The starting design is a 124-residue nanobody directed at a cation transporter from Desulfovibrio, or possibly one domain of it. All structures and binding outcomes here come from computation, not measurement.

Target: MNTLHLLRYVRSFVDGRVRIRHPALRNGSVAALAETRLKAIAGVNAVECNPISGSVLILYDSKAIPKERLFAIGEAWAVYLDKVRGGKPADVPEF

Starting design: QVQLVESGGGLVQAGDSLTLSCAASGRTFSIKVMGWFRQHPGKEREFVASIIWIFGITYYADSVKGRFTISRDDVKNMVYLQMNSLKPEDTAVYYCAAATLSTSPYAAESYDYWGQGTQVTVSS

Here is the predicted structure of the unmutated complex.
Amino acid sequence: MNTLHLLRYVRSFVDGRVRIRHPALRNGSVAALAETRLKAIAGVNAVECNPISGSVLILYDSKAIPKERLFAIGEAWAVYLDKVRGGKPADVPEF
Amino acid sequence: QVQLVESGGGLVQAGDSLTLSCAASGRTFSIKVMGWFRQHPGKEREFVASIIWIFGITYYADSVKGRFTISRDDVKNMVYLQMNSLKPEDTAVYYCAAATLSTSPYAAESYDYWGQGTQVTVSS
């Protein structure tokens, strides 16, 4: 069975607001890439990375991004970040 | 430090509906996934349904899809299993389970807290 990646990294979640913490986001280049790509997703209103803690805060329009799509985006990014942390080849998620 | 108590089991006839409830207490803020498993006589526990707590995303075993619905009440820390169109092969002890560390929603070994179980018997 496939193990889900995202859930171990979620720090808080309410409708329209999610905070993630991942060790790979302590790399400034990784954080900048995530910030740029997540901001480009339709319905995402703000992305705030903190490379010191490795956290990202995402504000989004929950009417534009239903929970299933939000979960799929988060899972793809969690997989990417896990690969980057492990030094493995990784394709940047596209949405 | 999570306690789970199932209720709602009983004896019903084939075609009937039944709702199981699971009350969670203790350090419930740490729960990431809640699930239902069942154990037929002489068999290992098998996956029935699970729900990712914060997202409400649900998973079902193929044998119960379209008949069973898992849901939650995050204010009461309750998880429910609505079982419709029950069949004699649904007869089992049903267990509520919670995962606080592991994130595989299908695998029993990913769940670190378990209830005592509630018997569901479906007569033909």

Numbering runs sequentially along each chain, without an antibody scheme. The nanobody's CDR2 covers a largely hydrophobic surface: I52, I54, F55 and I57 together meet target L4, L6, L7, V10, F13, K67, E68 and F71, while the backbone of G56 hydrogen-bonds to target K67. In CDR1, K32 lies against target L7. In CDR3, P105 and Y106 reach target L4 and M1, respectively.

Changes always refer to the nanobody. Each design is compared with its parent, the best design so far.

## Design 1

Y59 in CDR2 grazes target F71, and T103 in CDR3 brushes target T3, L4 and R8. What happens when both shrink, in Y59L/T103G?

The design is predicted to bind far worse, with no reliable placement on the target. Light contacts may still matter, or glycine may loosen CDR3.

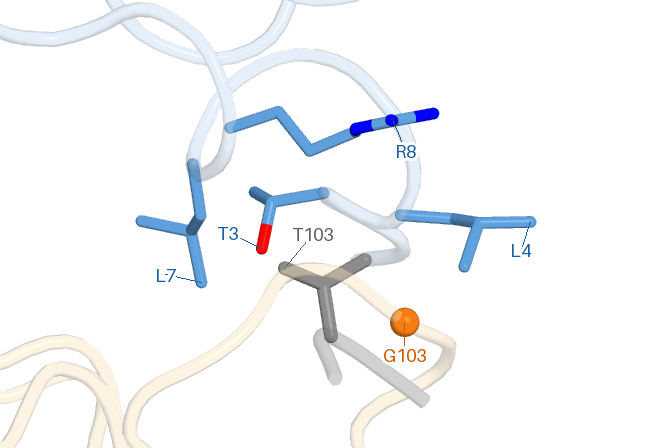
T103G near target T3, L4, L7 and R8, with the old side chain gray, the new one orange and target residues blue. In every panel, a dashed line is a polar contact in that particular model; the text counts only contacts that most of the models share.

## Design 2

F55 nestles among target L6, L7, F13 and F71, and G56 bonds to target K67. Y59 grazes target F71, and Y106 meets target M1. How does F55V/G56Y/Y59W/Y106F fare?

It scores far below the parent, and its position is uncertain. Valine probably cannot fill the space of the F55 ring, though the other changes may contribute.

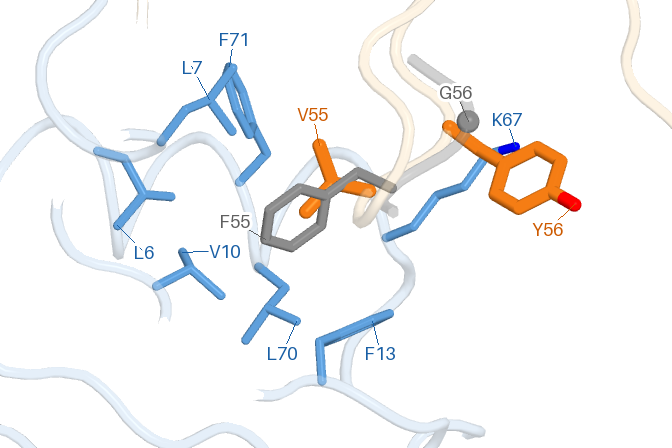
F55V/G56Y, laid onto the parent's pose, near target L6, L7, F13, K67 and F71.

## Design 3

In CDR3, T103 and S104 skim the target's N-terminal stretch, while P105 rests on target L4 and Y106 on target M1. What does T103L/S104E/P105T/Y106M do?

This is computed to be highly unfavorable, and no dependable complex emerges. Replacing consecutive residues, including a rigid proline, may reshape the loop.

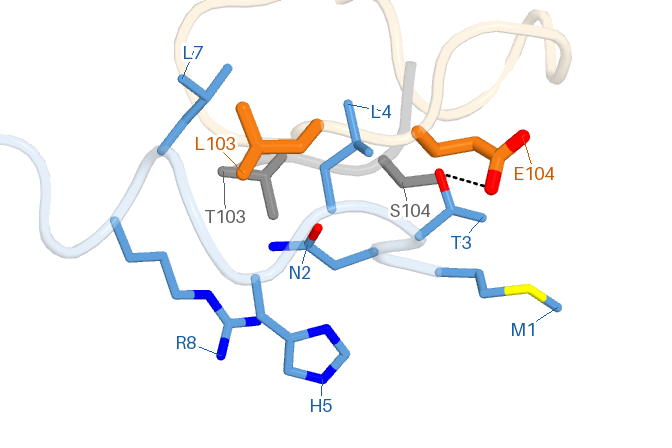
T103L/S104E beside target N2, T3, L4 and R8.

## Design 4

I54 lies against target V10 and F13, and G56 bonds to target K67. L101 and S102 in CDR3 make no lasting contact. Does I54E/G56E/L101R/S102P help or hurt?

It is predicted to bind better and becomes the parent. P102 now sits against target L4, and E56 keeps the backbone bond. R101 stays unengaged, E54 only grazes its hydrophobic neighbors, and the contacts of K32 with target L7 and F55 with target L6 fade.

Proline may stiffen CDR3 while adding nonpolar contact, and glutamate may suit the nearby lysine's positive charge. Such gains could outweigh the losses, but the changes cannot be credited separately.

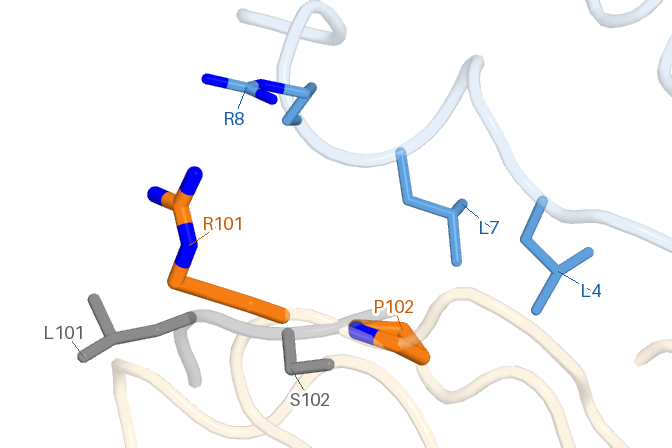
S102P/L101R near target L4, L7 and R8.

## Design 5

V33 in CDR1 lightly touches target L4 and L7, while F55 now contacts target L7, V10, F13 and F71. Is there room for the small additions of V33I/F55Y?

The pair is expected to hurt greatly, and the model finds no convincing fit. Tyrosine may push a hydroxyl into nonpolar surroundings with no bonding partner, or isoleucine may crowd the base of CDR1.

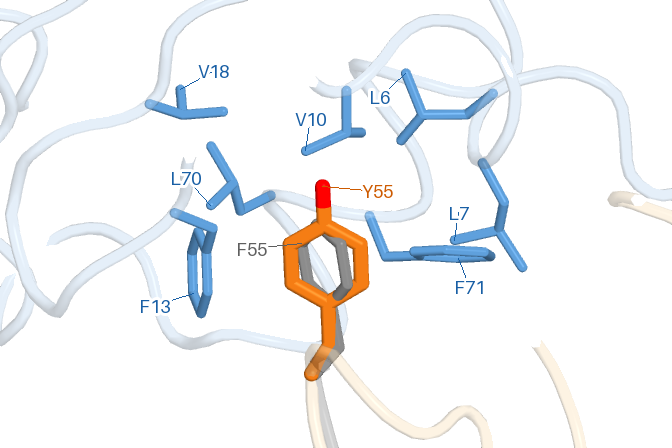
F55Y, laid onto the parent's pose, among target L6, L7, V10, F13 and F71.

## Design 6

E54 only brushes target V10 and F13, and R101 has no steady partner. What comes of restoring the original residues with E54I/R101L?

The design scores above the parent and replaces it. I54 settles against target V10 and F13, L101 meets target R8, and F55 regains target L6. Isoleucine likely suits that hydrophobic patch better than a carboxylate does, while leucine can lie along an arginine without repelling it. Only G56E/S102P now separates the parent from the start.

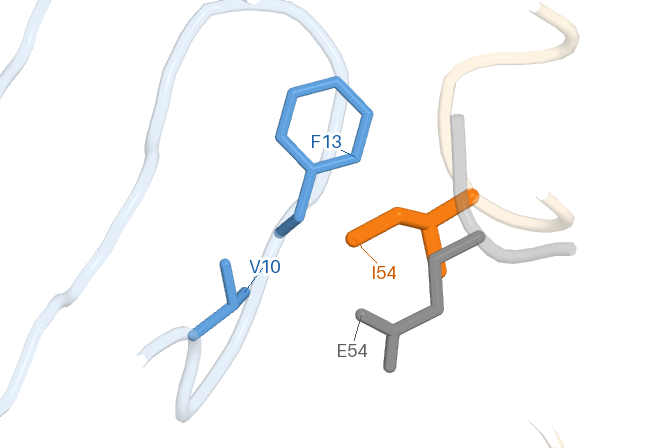
E54I beside target V10 and F13.

## Design 7

In this parent, E56 bonds through its backbone to target K67, P102 rests on target L4, and T103 forms a backbone-to-backbone hydrogen bond with that leucine. A107 makes no steady contact. How does E56G/P102G/T103G/A107L compare?

Predicted binding is much worse, with no trustworthy arrangement of the chains. Adjacent glycines may leave CDR3 too flexible to hold target L4.

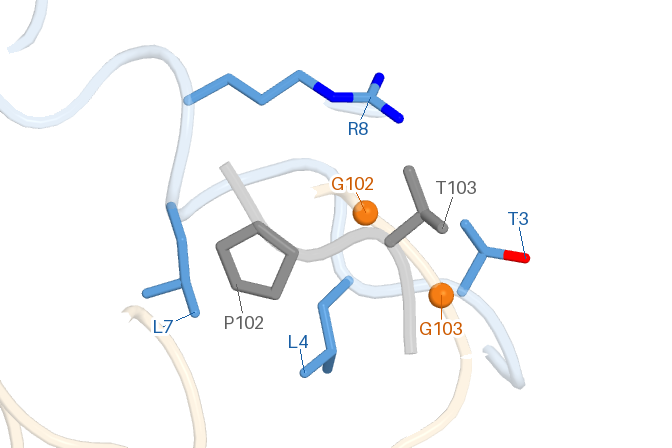
T103G/P102G near target T3, L4, L7 and R8.

## Design 8

K32 lies against target L7, and V33 grazes target L4 and L7. P102 meets target L4, and Y106 now meets target N2. What is the effect of K32R/V33N/P102W/Y106H?

The set is computed to be strongly unfavorable, leaving the binding mode unresolved. Tryptophan may be too bulky for the proline's place, and asparagine adds polarity near the target's leucines.

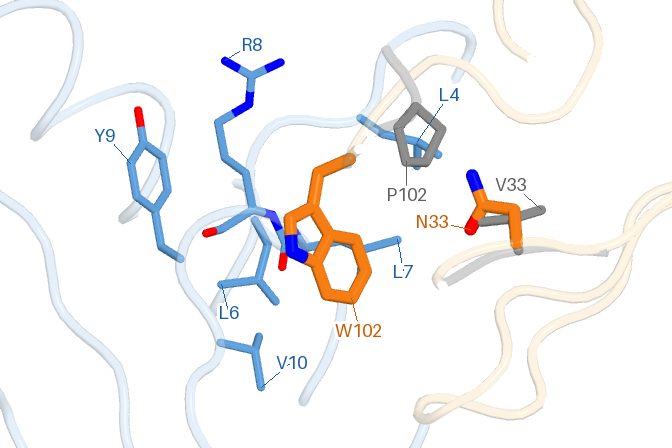
P102W/V33N, laid onto the parent's pose, near target L4, L7 and R8.

## Design 9

K32 contacts target L7, I52 spans target L7 and F71, E56 bonds to target K67, and S104 skims target N2 and L4. Where does K32L/I52P/E56T/S104L land?

It scores far below the parent and cannot be placed with confidence. Proline lacks a backbone NH and may distort the strand leading into CDR2, among other possible causes.

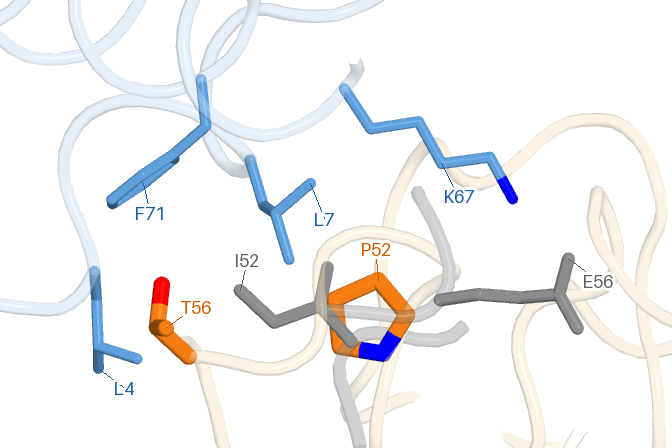
I52P/E56T near target L4, L7, K67 and F71.

## Design 10

E56 and T103 both bond through their backbones, to target K67 and L4 respectively. Do their side chains matter, as E56G/T103G removes them?

The design is predicted to bind much worse. G56 keeps its bond, but G103 loses its own and merely brushes target N2, T3 and L4. P102 shifts from target L4 to R8. Threonine may help hold the backbone in position for bonding, although losing the glutamate could also cost something.

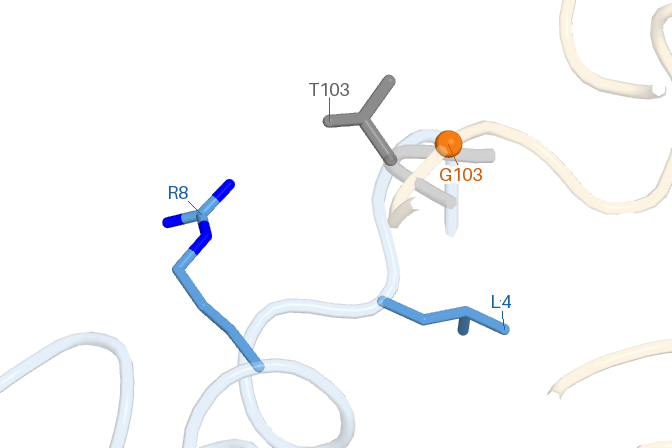
T103G beside target L4 and R8.

## Design 11

I52 contacts target L7 and F71, L101 meets target R8, S104 skims target N2 and L4, and P105 rests on target L4. What follows from I52Y/L101G/S104F/P105A?

These changes are expected to hurt badly, and no credible complex forms in the model. The aromatic rings may crowd the interface while glycine and alanine take support from CDR3.

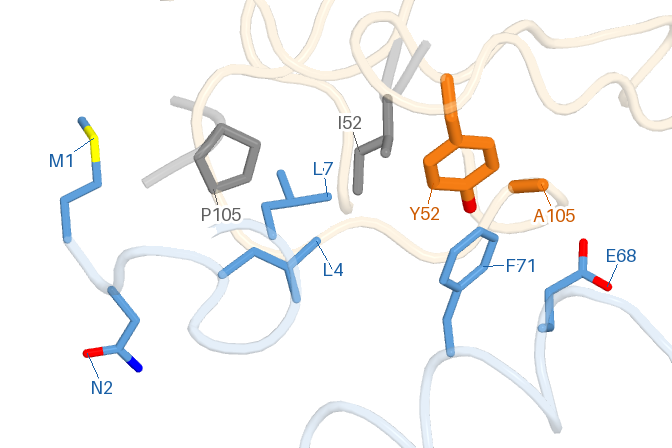
I52Y/P105A near target L4, L7 and F71.

## Design 12

V33 grazes target L4 and L7, and I54 covers target V10 and F13. L101 meets target R8, and S104 skims target N2 and L4. How is V33L/I54L/L101A/S104G received?

It scores well below the parent, a large drop. L54 keeps target F13 but loses V10, A101 disengages, and L33 grazes only target L4. G104 brushes target N2 and T3, and P102 gains target L7. The losses suggest that side-chain shape and reach matter as well as hydrophobicity.

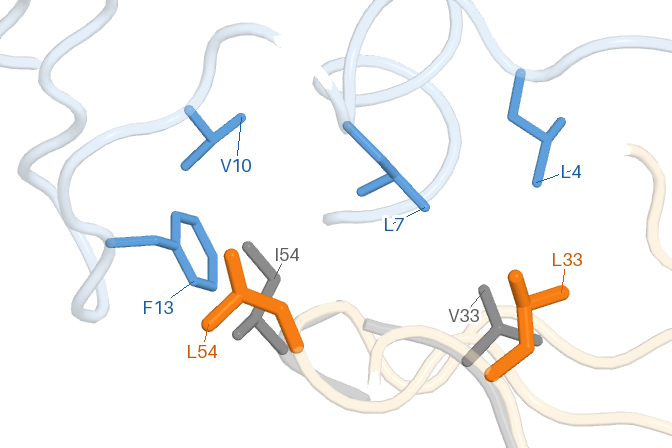
I54L/V33L near target L4, L7, V10 and F13.

## Design 13

Y59 lightly touches target L4 and F71, and S104 skims target N2 and L4. Y59F/S104G removes a hydroxyl from each, with what result?

The pair is computed to be very unfavorable. F59 loses steady contact, and G104 brushes target T3 and L4. Although I52 gains target L4, P102 slides from it to target L7 and R8, and the T103 backbone bond disappears. As in design 10, CDR3 appears to slip out of position.

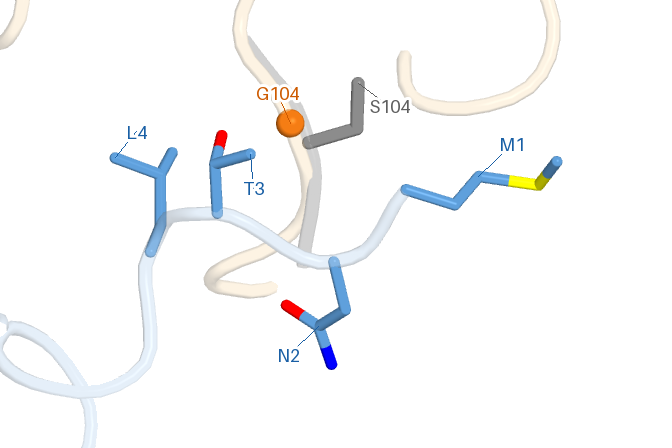
S104G beside target M1, N2, T3 and L4.

## Design 14

I54 covers target V10 and F13, Y59 grazes target L4 and F71, L101 meets target R8, and P102 rests on target L4. What if all are trimmed, in I54V/Y59F/L101S/P102A?

The design is predicted to bind far worse and has no reliable orientation. Removing nonpolar surface from both loops, along with the proline's rigidity, probably leaves too little to anchor it.

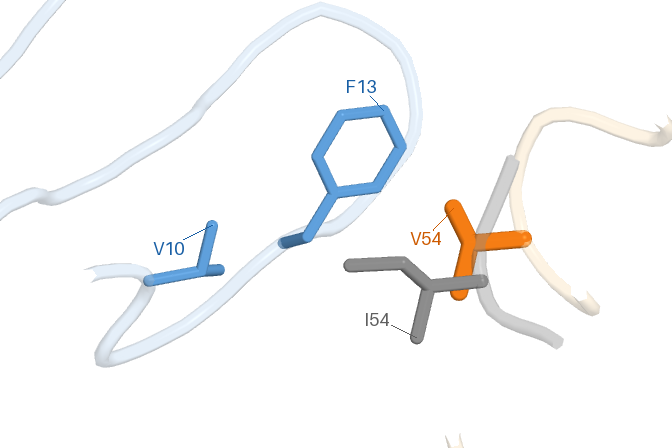
I54V beside target V10 and F13.

## Design 15

I54 spans target V10 and F13, while Y59 only brushes target L4 and F71. How does I54V/Y59W, shrinking one and enlarging the other, turn out?

The combination is expected to hurt substantially. V54 loses target V10, yet W59 presses against target L4 and F71, and E56 gains a salt bridge to target K67. The lost valine contact may matter, but the contacts do not readily explain so large a drop.

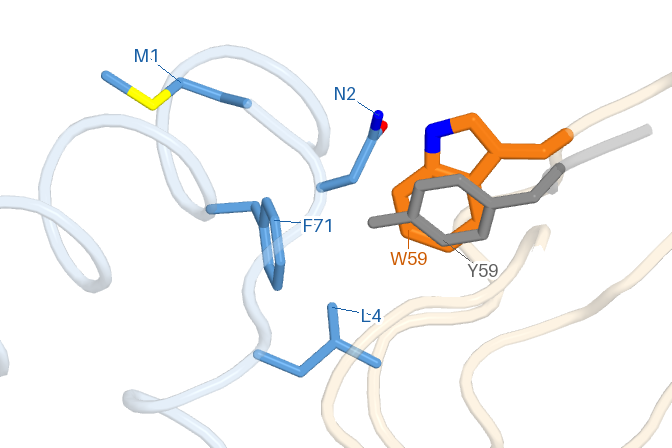
Y59W near target M1, N2, L4 and F71.

## Design 16

V33 grazes target L4 and L7, E56 bonds to target K67, and P102 rests on target L4. T100 in CDR3 has no steady contact. What does V33L/E56G/T100S/P102T bring?

It scores far below the parent. Neither L33 nor S100 engages the target, G56 only brushes target K67, and T102 meets target L7 instead of L4. Both loops seem to lose some of their hold.

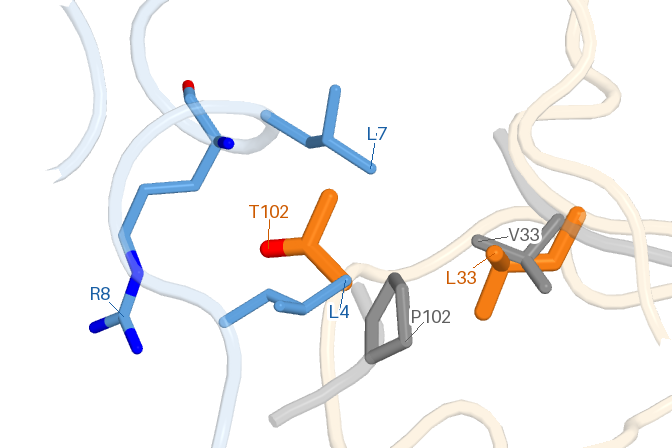
P102T/V33L near target L4, L7 and R8.

## Design 17

I57 lies against target K67 and F71, and Y59 grazes target L4 and F71. S104 skims target N2 and L4, and P105 rests on target L4. How does I57A/Y59D/S104A/P105I do?

Binding is predicted to be much worse, with the placement left uncertain. Alanine likely uncovers target F71, and aspartate brings a charge to that nonpolar surface, though the CDR3 changes may share responsibility.

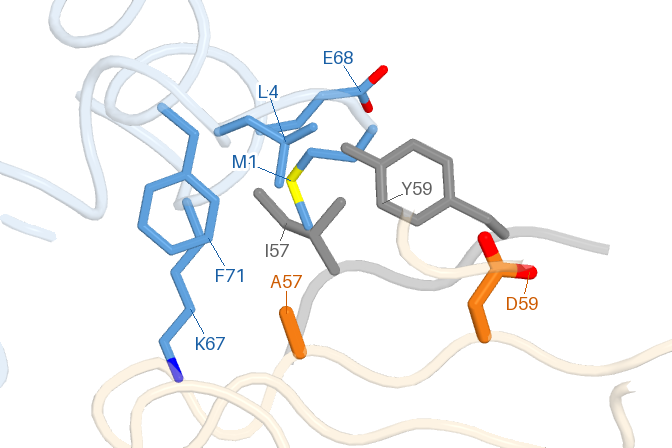
I57A/Y59D near target L4, K67, E68 and F71.

## What the predictions favor

The best overall is design 6, which carries G56E/S102P relative to the start. It is predicted to bind far better than the starting design, with moderate confidence in the modelled interface.

Final design: QVQLVESGGGLVQAGDSLTLSCAASGRTFSIKVMGWFRQHPGKEREFVASIIWIFEITYYADSVKGRFTISRDDVKNMVYLQMNSLKPEDTAVYYCAAATLPTSPYAAESYDYWGQGTQVTVSS

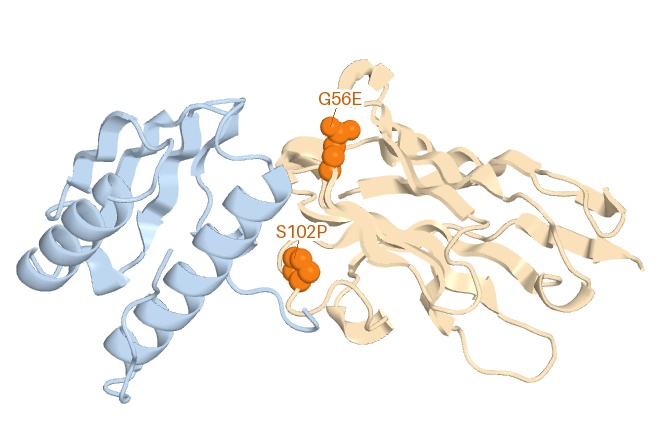
The final complex, with the target pale blue, the nanobody pale orange and side chains that differ from the start as orange spheres.

No design changes just one position, so preferences for individual residues remain inferences. The predictions favor a closely fitted hydrophobic CDR2: I52 against target L7 and F71, I54 across target V10 and F13, F55 among target L6, L7, F13 and F71, and I57 against target K67 and F71. Beside these, they favor glutamate at 56, with its backbone bonded to target K67, and keeping K32 against target L7.

In CDR3, they favor a firm loop around target L4, with prolines at 102 and 105 and T103 supplying a backbone hydrogen bond. L101 adds nonpolar contact with target R8, and Y106 meets target N2.

They argue against glycines in CDR3, polar groups on the hydrophobic patch, and resizing its closely fitted side chains. Even the lightly touching V33, Y59 and S104 seem best kept, since every design that alters one is predicted to bind far worse.